Antibody Fv variants against the lactose-specific EIIA component of Staphylococcus aureus

The target was the EIIA component of the lactose-specific phosphotransferase system of Staphylococcus aureus. Its site was an almost entirely helical surface, with charged and polar side chains interspersed among small hydrophobic patches.

Target sequence: MNREEVQLLGFEIVAFAGDARSKFLEALTAAQAGDFAKADALIEEGNNCIAEAHRAQTSLLAKEAQGDDIAYSVTMMHGQDHLMTTILLKDLMKHLLEFYKRG

Starting Fv: VH: EVQLVQSGAEVKKPGASVKVSCKASGYTFTALEMHWVRQAPGQGLEWIGYILPTLDLSTYARKFQGRVTMTADTSTSTVYMELSSLRSEDTAVYYCARTGPFENYFIAYWGQGTLVTVSS VL: DVQVTQSPSSLSASVGDRVTITCRSSQSVKRTRFIDTLSWYLHKPGKAPQLLIYEASKRASGVPDRFSGSGSGTDFTLTISSLQPEDFATYYCQQLKAATDTFGQGTKVEIK

Modelled complex:
Amino acid sequence: MNREEVQLLGFEIVAFAGDARSKFLEALTAAQAGDFAKADALIEEGNNCIAEAHRAQTSLLAKEAQGDDIAYSVTMMHGQDHLMTTILLKDLMKHLLEFYKRG
Amino acid sequence: EVQLVQSGAEVKKPGASVKVSCKASGYTFTALEMHWVRQAPGQGLEWIGYILPTLDLSTYARKFQGRVTMTADTSTSTVYMELSSLRSEDTAVYYCARTGPFENYFIAYWGQGTLVTVSS
Amino acid sequence: DVQVTQSPSSLSASVGDRVTITCRSSQSVKRTRFIDTLSWYLHKPGKAPQLLIYEASKRASGVPDRFSGSGSGTDFTLTISSLQPEDFATYYCQQLKAATDTFGQGTKVEIK
């Protein structure tokens, strides 16, 4: 994959991971207001965004596994950073919601 | 060669649950999704959802939300779909379907199907 | 949610005919600027579905040359250039841009 193609995948990952993070943060706001049904719906939307970002990441990993040369891209590195930190937030969401349910 | 082998046919009463297994064999890229799709008699293919085991992430169609649960046992390369509160309209052939071989943009491999019959 | 609609719902044709099936998506299924995440499947009663075309136009391994896919964005076409007796089946398009209901309603192709 040339640099432009890798950059486009990086932009896609940033966009989906950013959308997921926004949905998770909005879910926390809903939980703080006591609206756990809305929080759960927003978490589901965020999970769908994570899945789409992961699909883009997997297509890059597949090209590397097939022996393709992957051009260096700062945008792709940035996309990886966004995805990894947002996956961490995803894993924490259940625990954070539990704190709001307690009080 | 990738093969998906599903558990056998089931007969259930309304209100019961069914759990269908799907065992993958052959080469499987670990970042791949397992989808579930059904076909009721006289109807088209209906997407139920998928599981992505490496992220412990499942996504279900709105119609099935609250009634379906997908789980995986990565040590046996087996995925399960459990559908609860069964109704007669849930009578269908249920397929597991894996994306790949390297990407999650299309379904490449299908199980043989499992007939689930719900009758009163 | 992204909806996909096939046309026609059924058709009858003779062996050797050129057959065209269309699939229209309610939103673009293009991932990035160069990947259309639309696939075509063949399904016969009593058998599992079979992948024919992926990424709108790429033929799956072992699929005969008479099957071709075309289109981009929202409008897609499956073409069978010379229909064979084994081609009677129901054909489905599927999009995988979003993780929700993704199959078209199907097109039944019957051979006269």

All structures and changes in binding were computed, and none was measured experimentally. Residues are numbered sequentially along each chain, not by an antibody scheme. Binder residues are marked heavy or light, and all others belong to the target. Each candidate was built from and compared with the current lead, initially the starting Fv.

(1) Heavy Glu103→Val with heavy Tyr105→Leu, both in CDR-H3, gave poorer predicted binding. Heavy Val103 rested against Ala62 as the glutamate had, whereas heavy Leu105 kept the tyrosine's contact with Ser59 but lost that with Arg55. Light Arg31 also came close to the like-charged Arg55. Neither swap could be blamed individually.

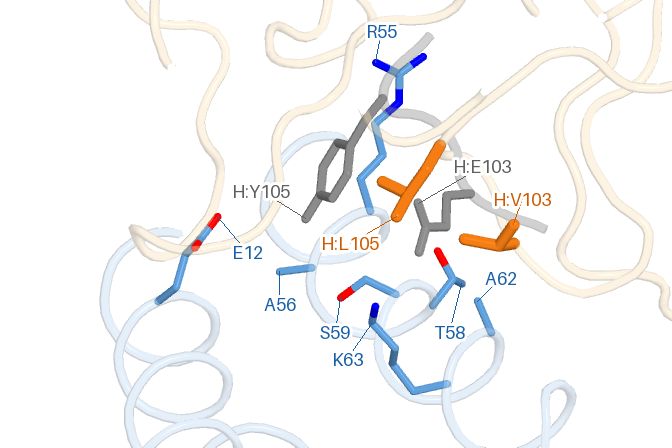
Heavy Tyr105→Leu and Glu103→Val near target Arg55, Ser59 and Ala62, with old side chains gray, new ones orange and target residues blue. Each close-up shows one of several predicted models, with close polar atoms joined by dashes; the description keeps to bonds found in a majority of the models.

(2) This candidate modeled light Lys97→Glu and light Ala99→Gln in CDR-L3, and binding appeared essentially unaffected. Light residue 97 only grazed Glu52 and Arg55 with either charge. Light Gln99 traded packing on Asn48 for a hydrogen bond to Glu52, while light Arg31 lost its salt bridge to Glu12, possibly offsetting that gain. The swaps were not kept.

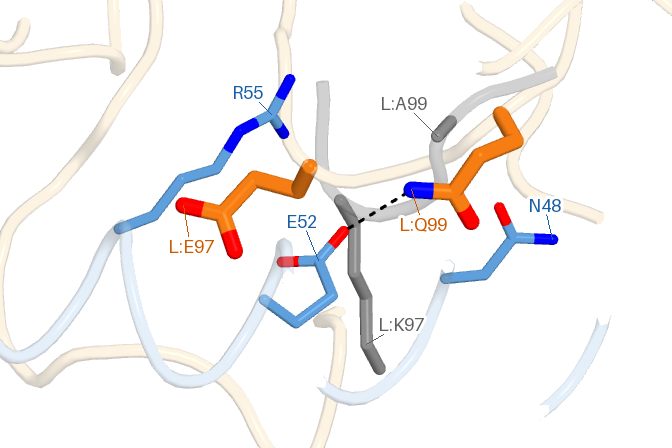
Light Ala99→Gln and Lys97→Glu with target Asn48, Glu52 and Arg55.

(3) The combination of heavy Phe102→Lys, heavy Asn104→Tyr, light Thr32→Arg and light Lys97→His was predicted to be unfavorable for binding. The pose shifted, heavy Lys102 lacked the phenylalanine's packing on Ala62 and Gln66, and heavy Tyr104 met Leu9 and Ser59 instead of Arg55. Light His97 stayed peripheral. Light Arg32 reached Ala15 and formed a salt bridge with Asp19, apparently without making up for the losses.

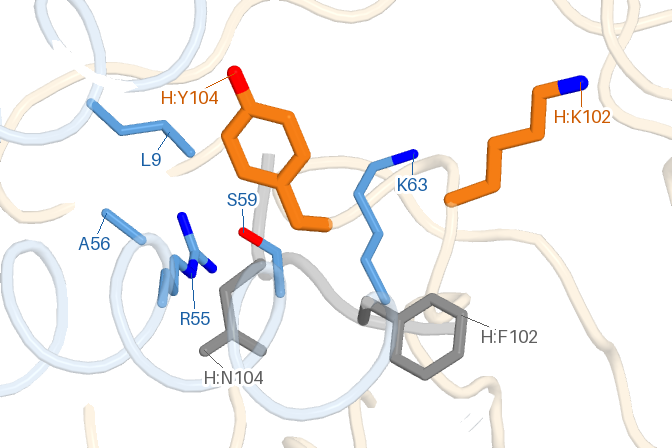
Heavy Asn104→Tyr and Phe102→Lys near target Leu9, Ser59 and Lys63, with the previous binder overlaid on the new pose.

(4) Heavy Tyr50→Trp, heavy Leu55→Gln, light Ala98→Gln and light Ala99→Asn together resulted in poorer predicted binding. No reliable pose emerged, so the new contacts could not be assessed. In the current lead, heavy Leu55 of CDR-H2 lay against His54 and Ile87, a patch that may suit polar glutamine less well.

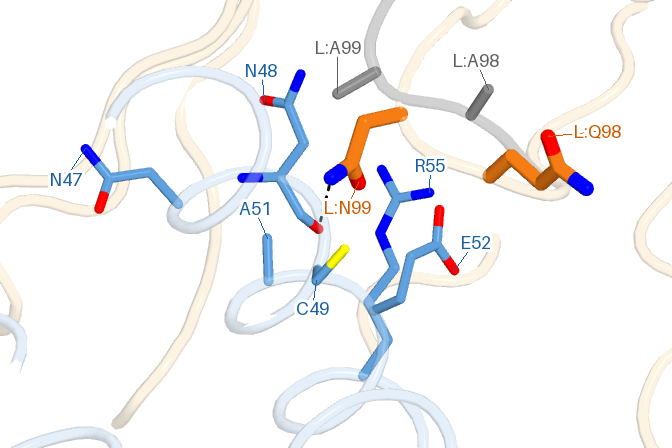
Light Ala99→Asn and Ala98→Gln with target Asn48, Glu52 and Arg55.

(5) Modeled next were heavy Glu33→Tyr, heavy Leu55→Ser, light Arg31→Tyr and light Ala98→Gln, which appeared to impair binding severely. The Fv again could not be placed with confidence. The swaps removed the charges that had paired heavy Glu33 with Arg55 and light Arg31 with Glu12 and Glu52, as well as the leucine beside Ile87. Any of these losses might have contributed.

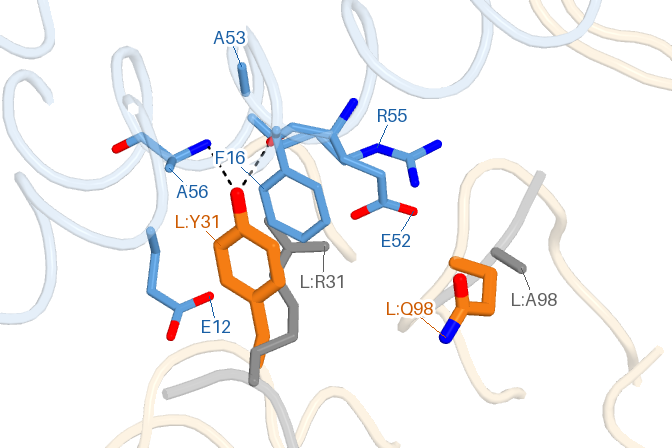
Light Arg31→Tyr and Ala98→Gln with target Glu12, Glu52 and Arg55.

(6) The set of heavy Phe102→Ile, heavy Tyr105→Leu, light Thr32→Ala and light Ala98→Gly was strongly favorable for predicted binding and became the current lead. Heavy Ile102 replaced packing on Ala62 and Gln66 with a backbone hydrogen bond to Gln66, and heavy Leu105 kept Arg55 while exchanging Ser59 for Thr58. Both light positions had been marginal. Now light Ala32, in CDR-L1, nestled against Leu8 and Leu9 with its backbone bonded to Glu12, and the backbone of light Gly98 bonded to Arg55. Smaller side chains may have let the loops approach more closely, although no single swap was isolated.

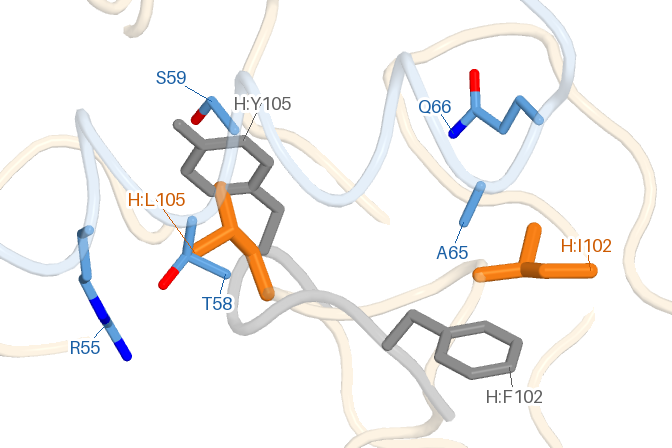
Heavy Tyr105→Leu and Phe102→Ile near target Arg55, Thr58 and Gln66, with the previous binder overlaid on the new pose.

(7) The net result of light Leu96→Gly was improved predicted binding, and the swap was carried forward. This CDR-L3 leucine only brushed Arg55 in the current lead, whereas glycine restored a backbone hydrogen bond to it seen in the starting Fv. Reduced bulk or greater backbone freedom probably permitted that bond. The gain came despite light Arg31 losing its Glu12 salt bridge and light Ile35 its contact with Leu9.

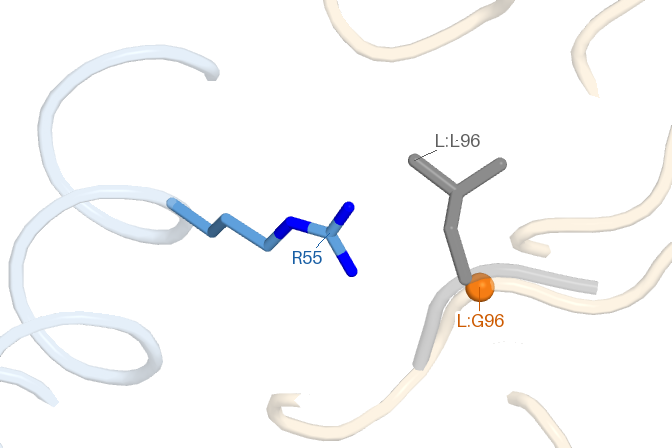
Light Leu96→Gly with target Arg55.

(8) When heavy Leu52→Ile was modeled in CDR-H2, it appeared to leave binding about the same and was not kept. Both isomers lay against His54, suggesting that either aliphatic shape sufficed. Nearby, heavy Leu55 lost Ile87, while other heavy residues gained packing on Asn48, Thr58 and Ser59.

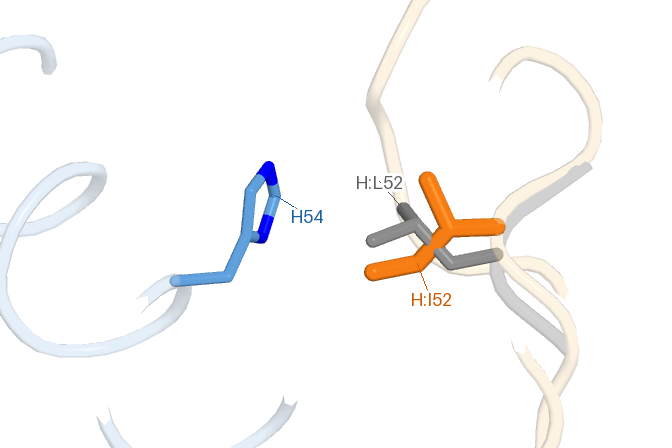
Heavy Leu52→Ile with target His54.

(9) Heavy Leu52→Ile combined with heavy Ser58→Thr was neutral for predicted binding, and the current lead stood. The His54 contact again persisted. Heavy residue 58 had no consistent target contact as serine or threonine, which probably explained its lack of effect.

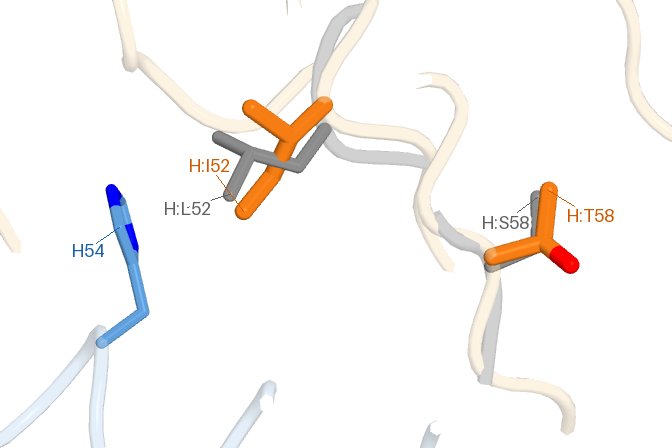
Heavy Leu52→Ile and Ser58→Thr with target His54.

(10) On balance, heavy Asn104→Gly with light Arg31→Leu slightly improved predicted binding, and this candidate became the current lead. Light Leu31 preserved packing on Arg55 and Ala56 without placing a positive charge beside Arg55. Heavy Gly104 largely gave up the asparagine's contact with Ala62, and light Lys58 gained a hydrogen bond to Gln66. Relief of charge repulsion was a plausible cause, but the swaps were not tested separately.

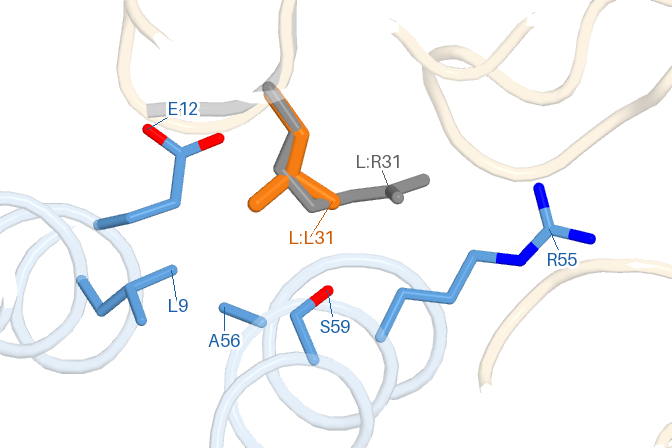
Light Arg31→Leu with target Glu12, Arg55 and Ala56.

(11) The model carrying heavy Leu57→Val, heavy Gly104→Thr, light Ala32→Lys and light Phe34→Met indicated greatly impaired binding. The shorter heavy Val57 held Ile50 and Lys90 but lost Asn47 and Ala51, and heavy Thr104 remained marginal. Both light positions lost Leu8, although the methionine reached Met1 and the lysine replaced a backbone bond to Glu12 with a salt bridge. Heavy Ile102 also lost Ala65 and Gln66, suggesting a poorer fit across several loops.

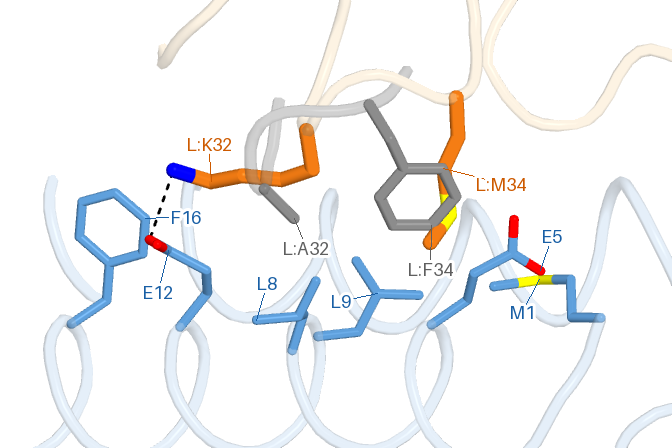
Light Phe34→Met and Ala32→Lys with target Met1, Leu8, Leu9 and Glu12.

(12) Heavy Pro101→Leu was predicted to be neutral for binding and was not adopted. The proline had only skirted Ala62 and Ala65, whereas leucine packed against Ala65. Heavy Leu57 meanwhile lost Asn47, so the added hydrophobic contact may have been offset or simply too small to matter.

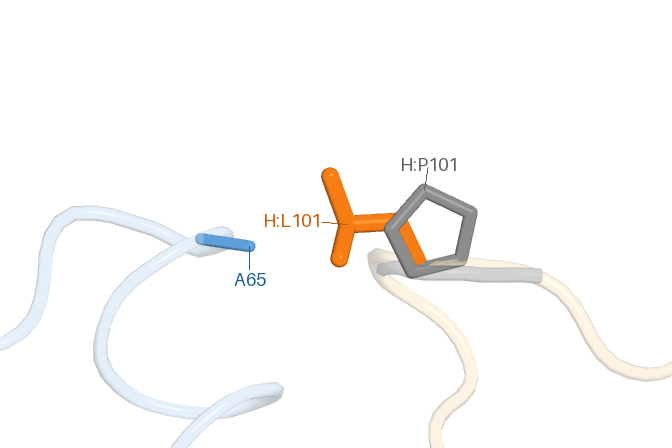
Heavy Pro101→Leu with target Ala65.

(13) Overall, heavy Leu105→Gln with light Gly98→His left predicted binding about the same, and neither was retained. Heavy Gln105 kept Arg55 but lost Thr58, and light His98 lacked the glycine's backbone bond to Arg55. A new salt bridge from light Lys97 to Glu52 and added heavy CDR-H1 packing on His54 and Arg55 may have compensated.

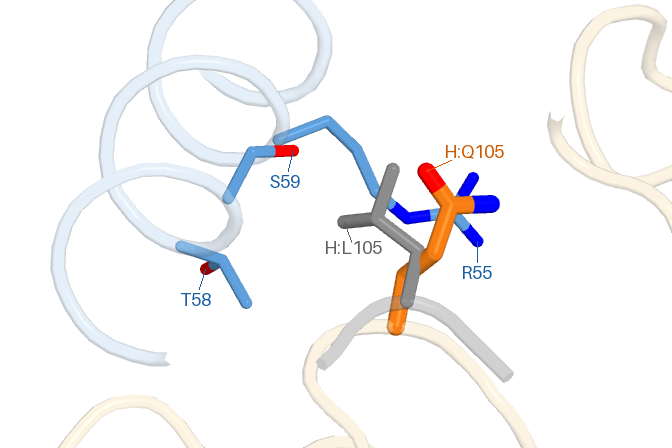
Heavy Leu105→Gln with target Arg55, Thr58 and Ser59.

(14) Here heavy Gly104→Thr, light Ala32→Lys, light Phe34→Asn and light Gly96→Glu were modeled, and they appeared to weaken binding greatly. Light Asn34 kept none of the aromatic ring's contacts with Glu5, Leu8 and Leu9, and light Lys32 retained only Leu8. Heavy Ile102 again lost Ala65 and Gln66. These losses apparently outweighed a salt bridge from light Glu96 to Arg55 and the packing of heavy Thr104 on Thr58 and Ala62.

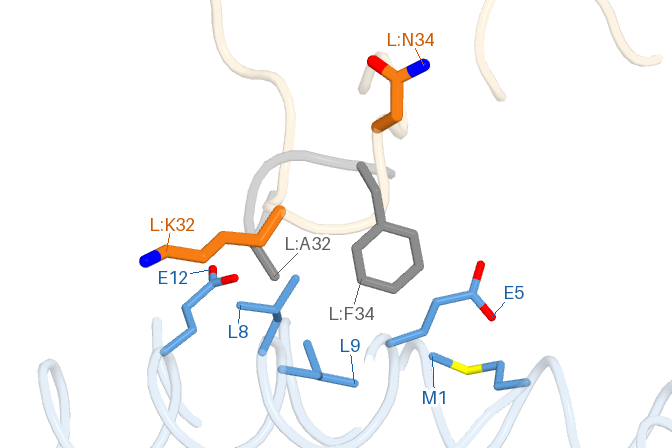
Light Ala32→Lys and Phe34→Asn with target Glu5, Leu8, Leu9 and Glu12.

(15) The pair heavy Ile102→Lys and light Ala32→Gly was neutral for computed binding, leaving the current lead in place. Heavy Lys102 preserved both the Ala65 packing and the backbone bond to Gln66. Light Gly32 shed the alanine's packing but kept its backbone bond to Glu12, suggesting that main-chain contacts mattered more than side-chain packing at these positions.

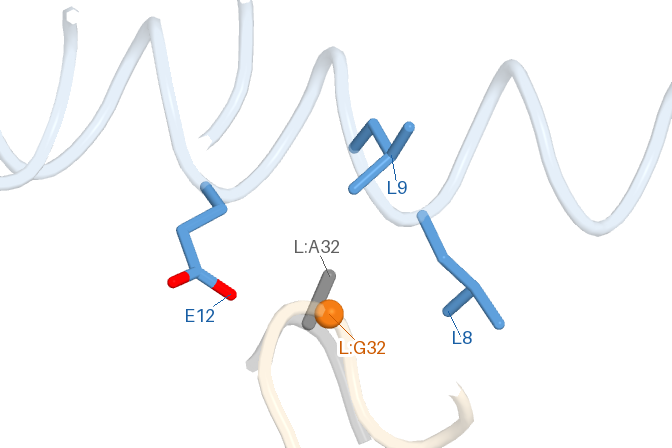
Light Ala32→Gly with target Leu8, Leu9 and Glu12.

(16) The outcome for heavy Leu52→Ile with light Ala32→Leu was poorer predicted binding. The heavy swap kept His54 and had been neutral in an earlier lead, making the light swap the likelier cause. Light Leu32 reached Ala56 but lost Leu8 and the backbone bond to Glu12, perhaps because its bulk held the loop away from the helix.

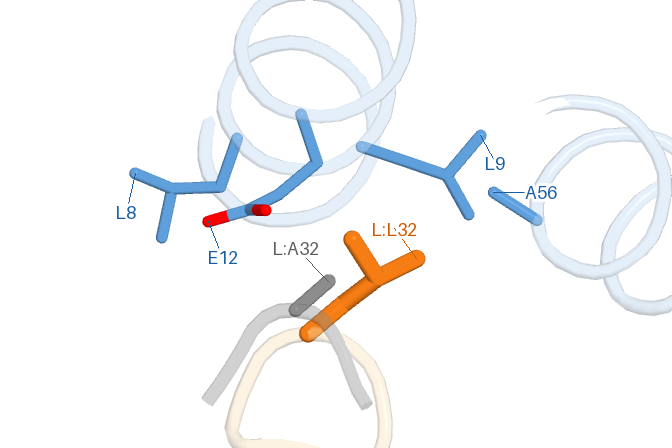
Light Ala32→Leu with target Leu8, Leu9, Glu12 and Ala56.

Candidate 10 was the best design overall, with a confidently modeled interface and far better predicted binding than the starting Fv. It carried heavy Phe102→Ile, Asn104→Gly and Tyr105→Leu, together with light Arg31→Leu, Thr32→Ala, Leu96→Gly and Ala98→Gly.

Final Fv: VH: EVQLVQSGAEVKKPGASVKVSCKASGYTFTALEMHWVRQAPGQGLEWIGYILPTLDLSTYARKFQGRVTMTADTSTSTVYMELSSLRSEDTAVYYCARTGPIEGLFIAYWGQGTLVTVSS VL: DVQVTQSPSSLSASVGDRVTITCRSSQSVKLARFIDTLSWYLHKPGKAPQLLIYEASKRASGVPDRFSGSGSGTDFTLTISSLQPEDFATYYCQQGKGATDTFGQGTKVEIK

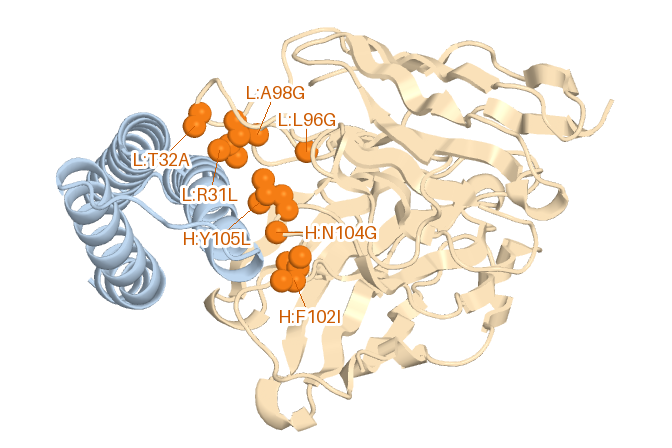
The whole final complex, with the target pale blue, the binder pale orange and side chains differing from the start as orange spheres.

The predictions favored a binder organized around target Arg55. Acidic heavy Glu33 and light Asp101 paired with its charge, heavy Tyr50, heavy Leu105 and light Leu31 packed against it, and light Gly96 and Gly98 offered backbone hydrogen bonds. Of these, only light Gly96 showed a benefit in isolation, while heavy 105 and light 98 tolerated a joint replacement. Hydrophobic contacts flanked this center, with aliphatic heavy residues 52, 55 and 57 covering Ile50, His54 and Ile87, and aromatic light Phe34 covering Leu8 and Leu9. The models also favored alanine or glycine at light 32, bonded through the backbone to Glu12, and accepted isoleucine or lysine at heavy 102 when its backbone reached Gln66.

The predictions argued against bulky side chains at light 32 and, less certainly because swaps were combined, against a positive charge at light 31, smaller or polar residues at heavy 55 and 57, and loss of the ring at light 34. New salt bridges did not rescue candidates that gave up packing and backbone hydrogen bonds at both the Glu12 and Gln66 parts of the site.